User: An arginine stands between a valine and a leucine on one strand of my target, ribonuclease P protein component 4 from Euryarchaeota. What does a nanobody need to bind there?

Target: MSLARERIERLFELADEVHGDDPERATRYVERAREISTSERVRIPSHLKRRFCGSCGAHLVPGDNARVRLRPQDEHVVVRCLDCGATERYGYG

Starting nanobody: QLQLVESGGGLVQAGGSMRLSCAASRNIVDFYMGWHRQAPGKQRELVAKIEDGEIDYADSVKGRFTISRDNTKNTVYLQMNSLKVEDTAVYYCAALDITTLMIYWGQGTQVTVSS

This is the structural model for those sequences.
């Protein structure tokens, strides 16, 4: 695992830890992780891409500020950001 | 990895009852659980789900089916009452990992309702 990837993963862990008390700080940790991803040209792992809103950048926690639902007819998982209302769809299978 | 094994299906007369079970290979606390079904020639459809403690049912089964989960036994149940011929289908257990958003499916169990 590269240092950049390790830093990205740690920032998402920090975001998870603080989200309940300070969701704006959680979002800033995610913003920092995305900056590292761009500057170091290291992809954010797919499971972490689902942990923030692609529209507003908010750190997402299912059951808090994100609603996760299956849409089996379309074979997708739908994630709705409750902070901005944007919807993301992820294929499953 | 999570593996799901459904059981309890079979043949039942219309108006009857049946309970399906879904045994998970590990702890399901961080999973949203659900039941889906697929009748011959039709698309798989949601029957019931538990997502973050919120329970939802397809309109066609409301009042007749009850989903429940027992985290200590890593098991999800579907109690089916007042069964109708149109409930005939293969029933699949589904689990959504809320941290990775990966979904896991069981192999399915056949439920056949005869008139």
């Amino acid at each position: 695992m590269s240092l950049a990837r390790e830093r990205i993963e740690r920032l998402f862990e920090l975001a998870d830890e603080v989200h309940g008390d300070d969701p704006e700080r959680a979002t800033r940790y995610v913003e920092r992780a995305r900056e590292i991803s761009t500057s170091e040209r290291v992809r954010i792992p797919s499971h972490l891409k689902r942990r923030f809103c692609g529209s507003c950048g908010a750190h997402l926690v299912p059951g808090d500020n994100a609603r996760v639902r299956l849409r089996p007819q379309d074979e997708h998982v739908v994630v709705r950001c409750l902070d901005c209302g944007a919807t993301e769809r992820y294929g499953y299978g | 990895q999570l593996q799901l094994v459904e059981s309890g299906g079979g043949l039942v007369q219309a108006g009857g009852s049946m309970r399906l079970s879904c045994a998970a290979s590990r702890n399901i606390v961080d999973f949203y659980m659900g039941w889906h079904r697929q009748a011959p020639g039709k698309q798989r459809e949601l029957v019931a789900k538990i997502e973050d403690g919120e329970i939802d049912y397809a309109d066609s089964v409301k009042g007749r089916f009850t989903i429940s989960r027992d985290n200590t036994k890593n098991t999800v149940y579907l109690q089916m009452n007042s069964l109708k011929v149109e409930d005939t289908a293969v029933y699949y257990c589904a689990a959504l990992d809320i941290t990775t958003l990966m979904i896991y499916w069981g192999q399915g169990t056949q439920v056949t309702v005869s008139s």

Expert: Every structure, gain and loss described here is a computational estimate rather than a measurement. Each trial mutates the baseline, the best binder so far, and only improvements carry forward. Numbering is sequential along each chain, not by an antibody scheme.

User: Would you expect Y32I+K49Q, in CDR1 and CDR2, to loosen the binder's hold?

Expert: The starting design has no reliable placement, so neither residue has known contacts. Yes, the predicted hold loosens. The variant cannot be placed either, leaving the loss unexplained.

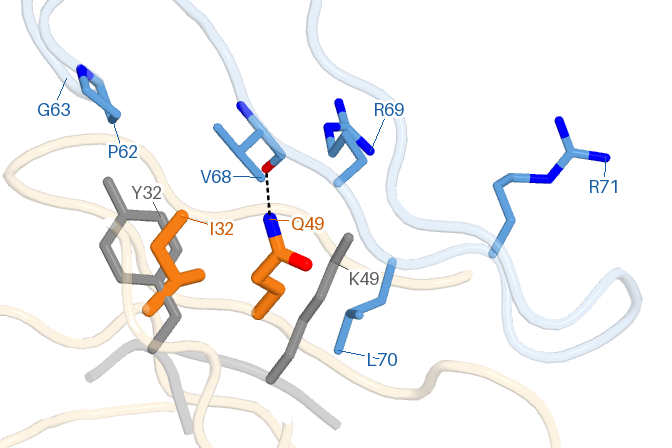
Y32I+K49Q near target V68, R69 and L70, with old side chains gray, new ones orange and target residues blue. These views use one predicted model apiece and draw its polar contacts as dashes; the discussion ignores those that don't recur across predictions.

User: Were the binder to carry F31L+I98V, in CDR1 and CDR3, how would it fare?

Expert: Again, the old contacts are unknown. It is predicted to fare better, and both mutations enter the baseline. A definite pose appears, with V98 against target P62 and V68, while L31 has no lasting contact. Smaller side chains may ease the fit, but neither mutation earns credit alone.

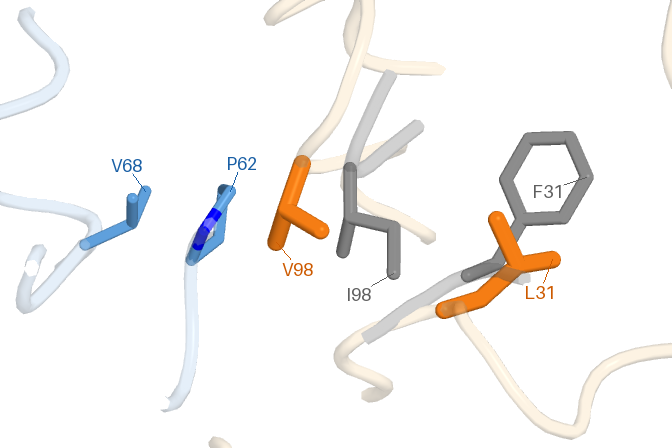
F31L+I98V with target P62 and V68.

User: Before I order E51Q, does it hurt binding?

Expert: E51, in CDR2, lies against target R69, forms a salt bridge with it and hydrogen-bonds to the target's L70 backbone. Yes, predicted binding suffers badly, and the pose becomes uncertain. Glutamine is similar in size but neutral, suggesting that the charge matters.

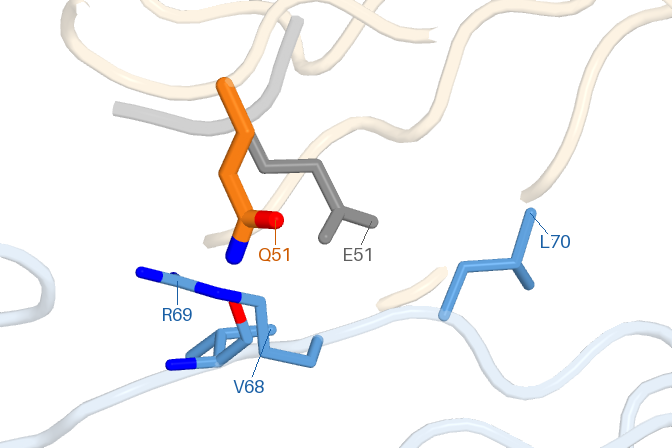
E51Q overlaid on the earlier pose, beside target V68, R69 and L70.

User: Does D52K+I103L make the association less stable?

Expert: D52, in CDR2, grazes target G63 and R69; I103, in CDR3, rests on target L70 and Y92. Yes, the modelled association is less stable, with no dependable pose. Lysine may repel R69, though the two mutations are not separated here.

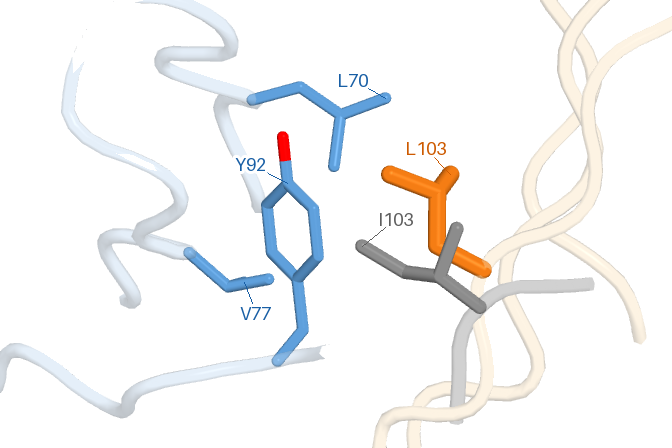
I103L with target L70, V77 and Y92.

User: Is Y32W+V98I a stronger or weaker binder than the baseline?

Expert: Y32 contacts target V68, and V98 contacts target P62 and V68. It is predicted to be much weaker, and cannot be placed reliably. Both side chains grow, so either could crowd this patch.

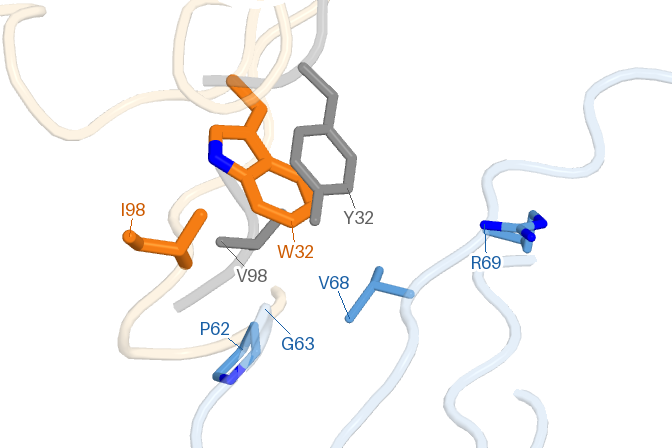
Y32W+V98I near target P62, G63, V68 and R69.

User: Evaluate D52P: better binder, worse or equivalent?

Expert: D52 only brushes target G63 and R69. The prediction is a far worse binder, without a settled pose. Proline removes a negative charge near the arginine and restricts the loop's backbone; either could be responsible.

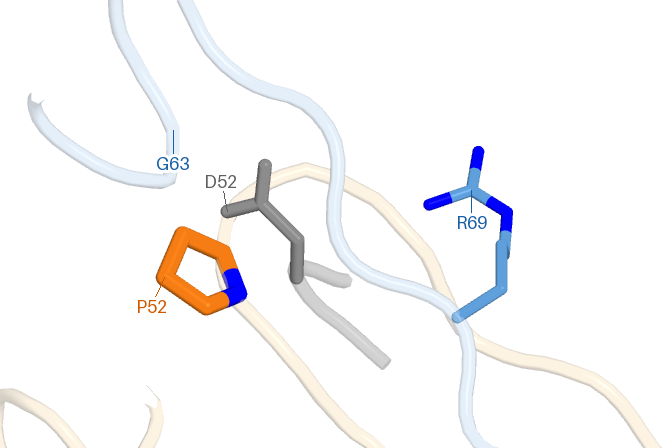
D52P beside target G63 and R69.

User: Would you expect E54W to loosen the hold?

Expert: E54, in CDR2, forms salt bridges with target R67 and R69. Yes, the computed hold loosens greatly, and the placement becomes unclear. A bulky, neutral ring probably cannot replace an acid pairing with two arginines.

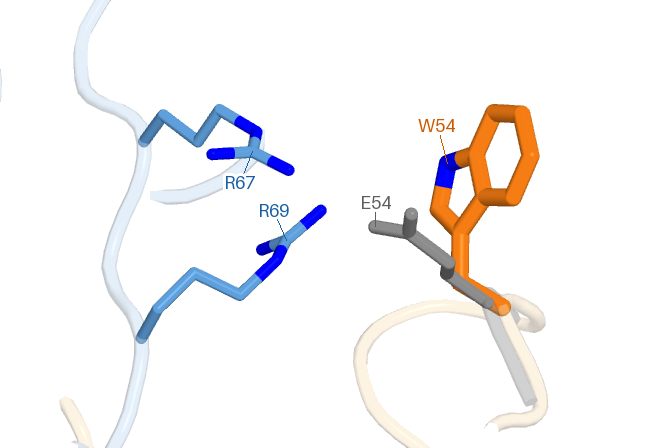
E54W overlaid on the earlier pose, with target R67 and R69.

User: How would the binder fare with M102L+I103L in CDR3?

Expert: M102 has no consistent target contact, while I103 sits against target L70 and Y92. It is expected to fare better, so both mutations join the baseline. L102 likewise lacks a steady partner, and L103 keeps the same neighbours, so the contacts do not explain the gain.

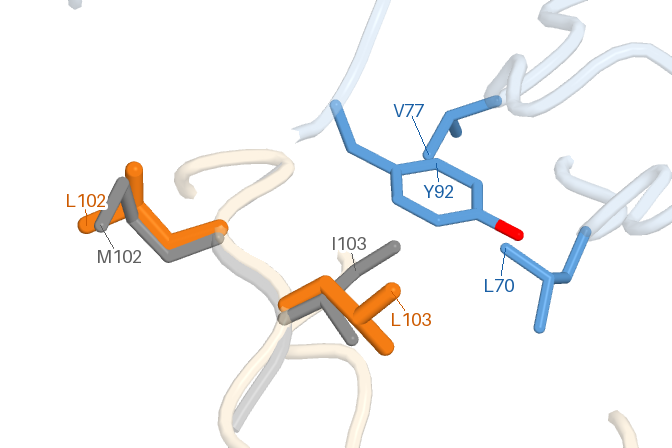
M102L+I103L with target L70, V77 and Y92.

User: Before D52A+T100A goes on the order sheet, does it hurt binding?

Expert: D52 skims target G63 and R69, and T100, in CDR3, makes a backbone hydrogen bond to target R50. Yes, predicted binding suffers heavily, and no clear pose remains. Alanine can still make backbone bonds, which casts suspicion on the lost acid without clearing T100A.

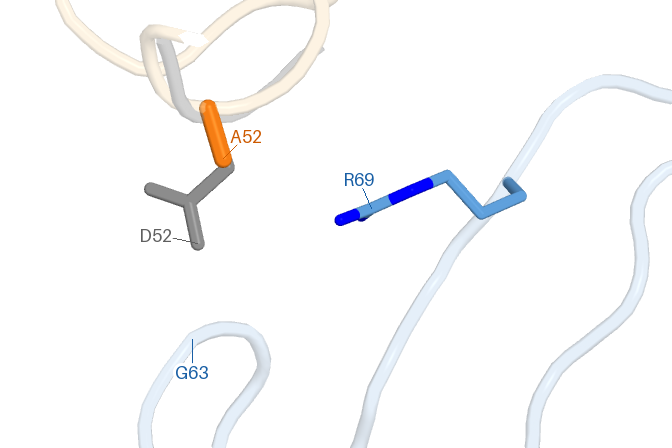
D52A overlaid on the earlier pose, near target G63 and R69.

User: Does V98S make the association less stable?

Expert: V98 nestles against target P62 and V68. No, the modelled association becomes more stable, and this is the new baseline. S98 only grazes P62, and the pose shifts. Binder L31 now meets target P62, Y32 moves from target V68 to L70, and D52 gains a salt bridge with target R69. Binder E51 loses its bridge to that arginine, and K49 its hydrogen bond to the target's L70 backbone. The small serine may let the loops settle more favorably.

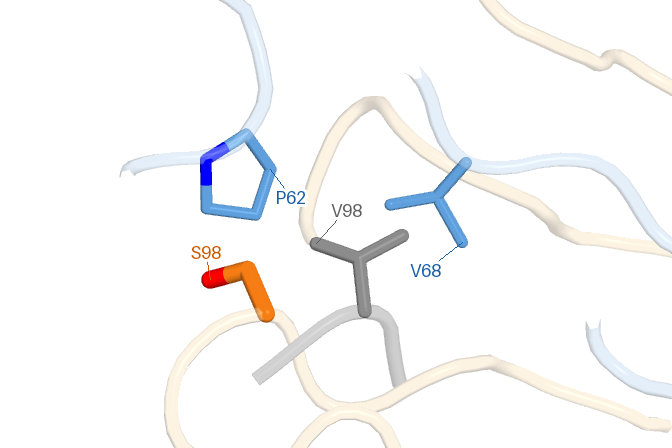
V98S beside target P62 and V68.

User: Is E51Q+I55T, both in CDR2, stronger or weaker?

Expert: E51 still lies along target R69 and hydrogen-bonds to the L70 backbone; I55 has no regular partner. Predicted binding is much weaker, with no trustworthy pose. E51Q is the likelier cause, given its earlier result alone, even though its salt bridge is absent from this baseline.

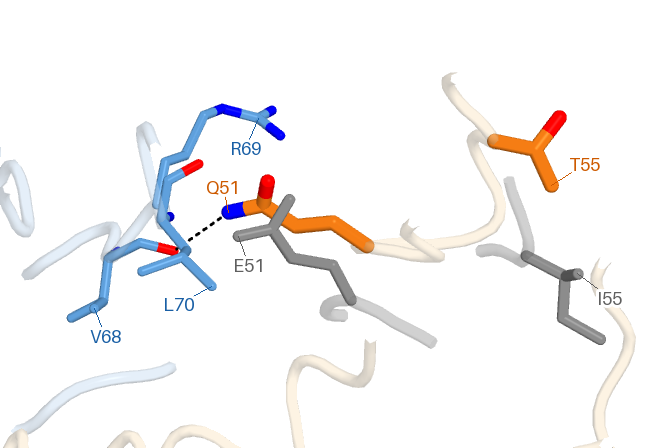
E51Q+I55T with target V68, R69 and L70.

User: Evaluate Y32Q+L103I: better, worse or equivalent?

Expert: Both old residues touch target L70, and L103 also meets target Y92. The computed result is far worse, and the pose is unresolved. Earlier baselines dock with isoleucine at 103, so losing the aromatic ring may matter more.

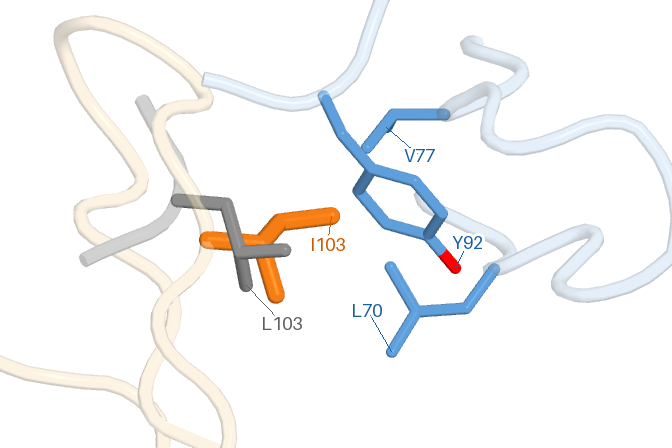
L103I with target L70, V77 and Y92.

User: Would you expect Y32P+L103V to loosen the hold?

Expert: Y32 leans on target L70, and L103 on target L70 and Y92. Yes, the predicted hold loosens sharply. P32 touches target V68 and L70, while V103 leaves L70 but keeps Y92, adding a hydrogen bond between their backbones. Binder K49 and E51 regain their earlier polar bonds, but L31 loses target P62 and binder L101 loses target V68. The extra bonds apparently cannot repay the lost hydrophobic contact.

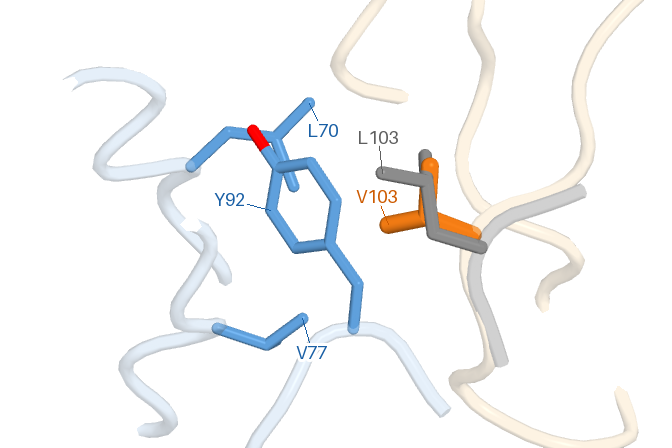
L103V with target L70, V77 and Y92.

User: Were the binder to carry E51Y+D52Y, how would it fare?

Expert: E51 contacts target R69 and the L70 backbone, and D52 pairs with R69's charge. It is expected to fare far worse, with no convincing placement. Two large rings probably crowd the strand while removing the arginine's acidic partners.

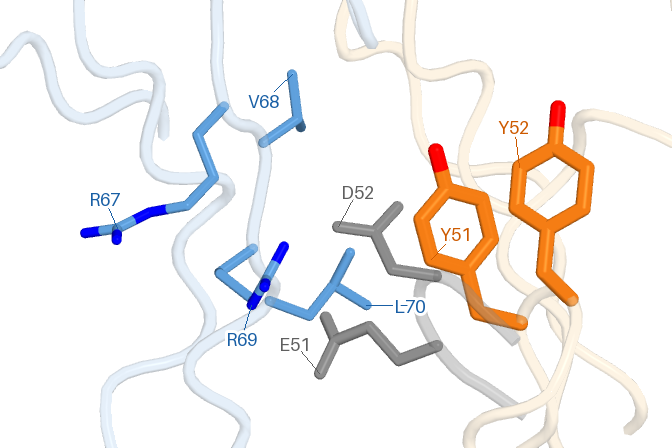
E51Y+D52Y overlaid on the earlier pose, with target R67, V68, R69 and L70.

User: Before I order Y32R+T99I, does it hurt binding?

Expert: Y32 rests on target L70, and T99, in CDR3, makes a backbone hydrogen bond to target R51. Yes, predicted binding suffers severely, and the pose is in doubt. Arginine seems ill suited to a hydrophobic patch bordered by positive charges, though T99I may contribute.

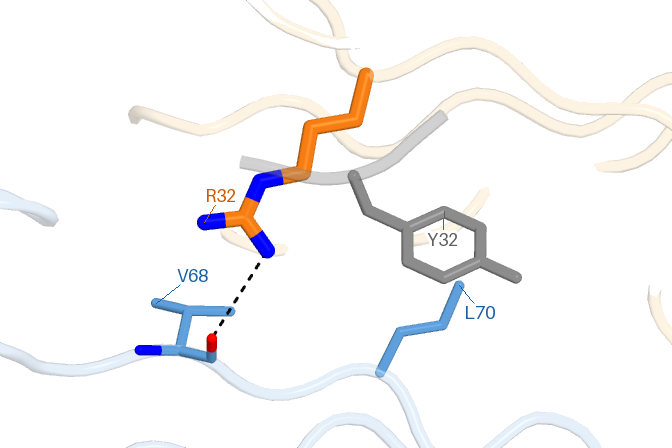
Y32R near target V68 and L70.

User: Does L102D make the association less stable?

Expert: L102 now lightly touches target H47 and R50. Yes, the modelled association is far less stable and has no definite pose. Such light contacts explain little; perhaps aspartate is costly to shield from water or disturbs CDR3.

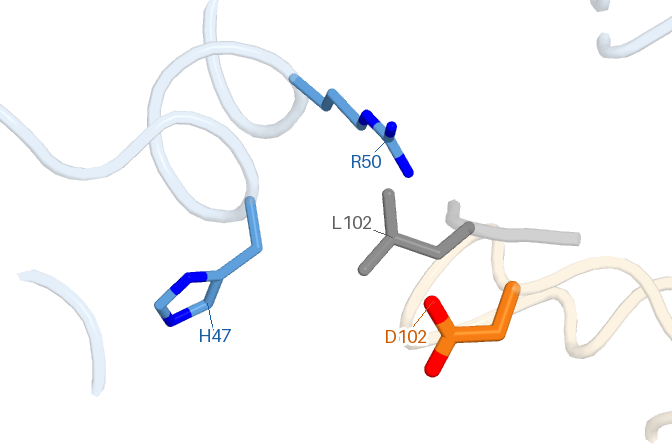
L102D beside target H47 and R50.

User: Is I28V stronger or weaker than the baseline?

Expert: I28, in CDR1, makes no sustained target contact. The variant is predicted to be stronger and becomes the baseline. V28 has no steady contact either, so any benefit is presumably indirect, perhaps through loop shape.

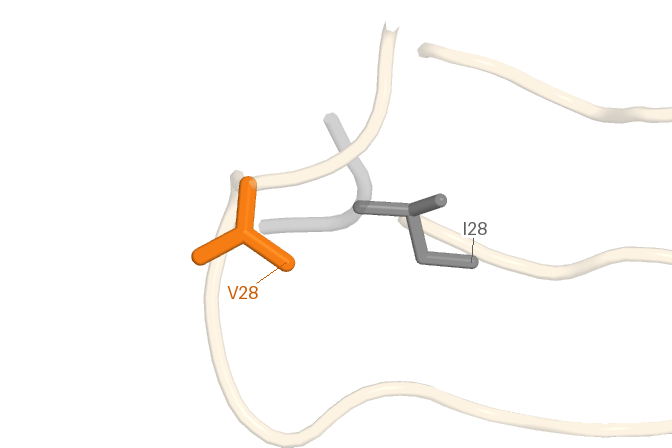
I28V, with no target residue close enough to draw.

User: Which design is best overall?

Expert: The one carrying I28V+F31L+I98S+M102L+I103L. It is predicted to be far better than the start, with a confidently modelled interface.

Its sequence: QLQLVESGGGLVQAGGSMRLSCAASRNVVDLYMGWHRQAPGKQRELVAKIEDGEIDYADSVKGRFTISRDNTKNTVYLQMNSLKVEDTAVYYCAALDSTTLLLYWGQGTQVTVSS

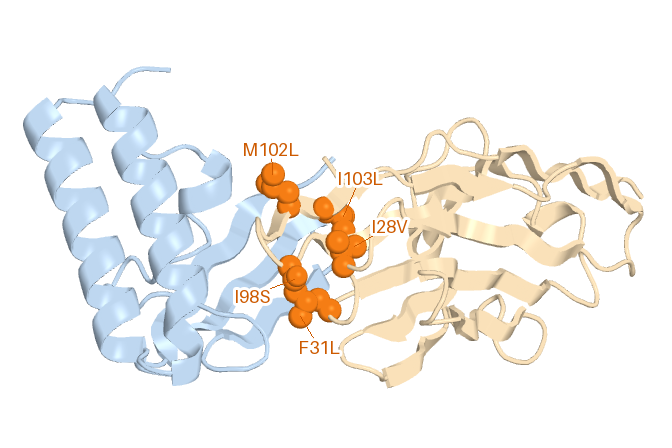
The final complex, with the target pale blue, the binder pale orange and side chains that differ from the start as orange spheres.

User: So what does this target want from a binder?

Expert: The predictions favor acidic CDR2 side chains around target R69, the arginine on the strand. Binder D52 supplies the final salt bridge, while E51 lies against R69 and bonds to the target's L70 backbone. Binder E54, which bridges to arginines in an earlier pose, also looks worth keeping.

They also favor broad hydrophobic contact. Binder L31 covers target P62, Y32 covers target L70, and L103 spans target L70 and Y92. Binder T100 and L102 meet target H47, while T99 makes a backbone bond to target R51. Position 98 does best with little serine.

Other contacts are untested by mutation. Binder L96 meets target V68, L70 and V77, and binder L101 reaches target R50, R51, P62, V68 and V79. From the framework, H36 and L46 touch target P72, and W105 touches target Y92.

The predictions argue against removing the CDR2 acids or putting aspartate at 102. Bulk at 98 and replacements for Y32 also look unfavorable, although every Y32 substitution comes paired with another mutation.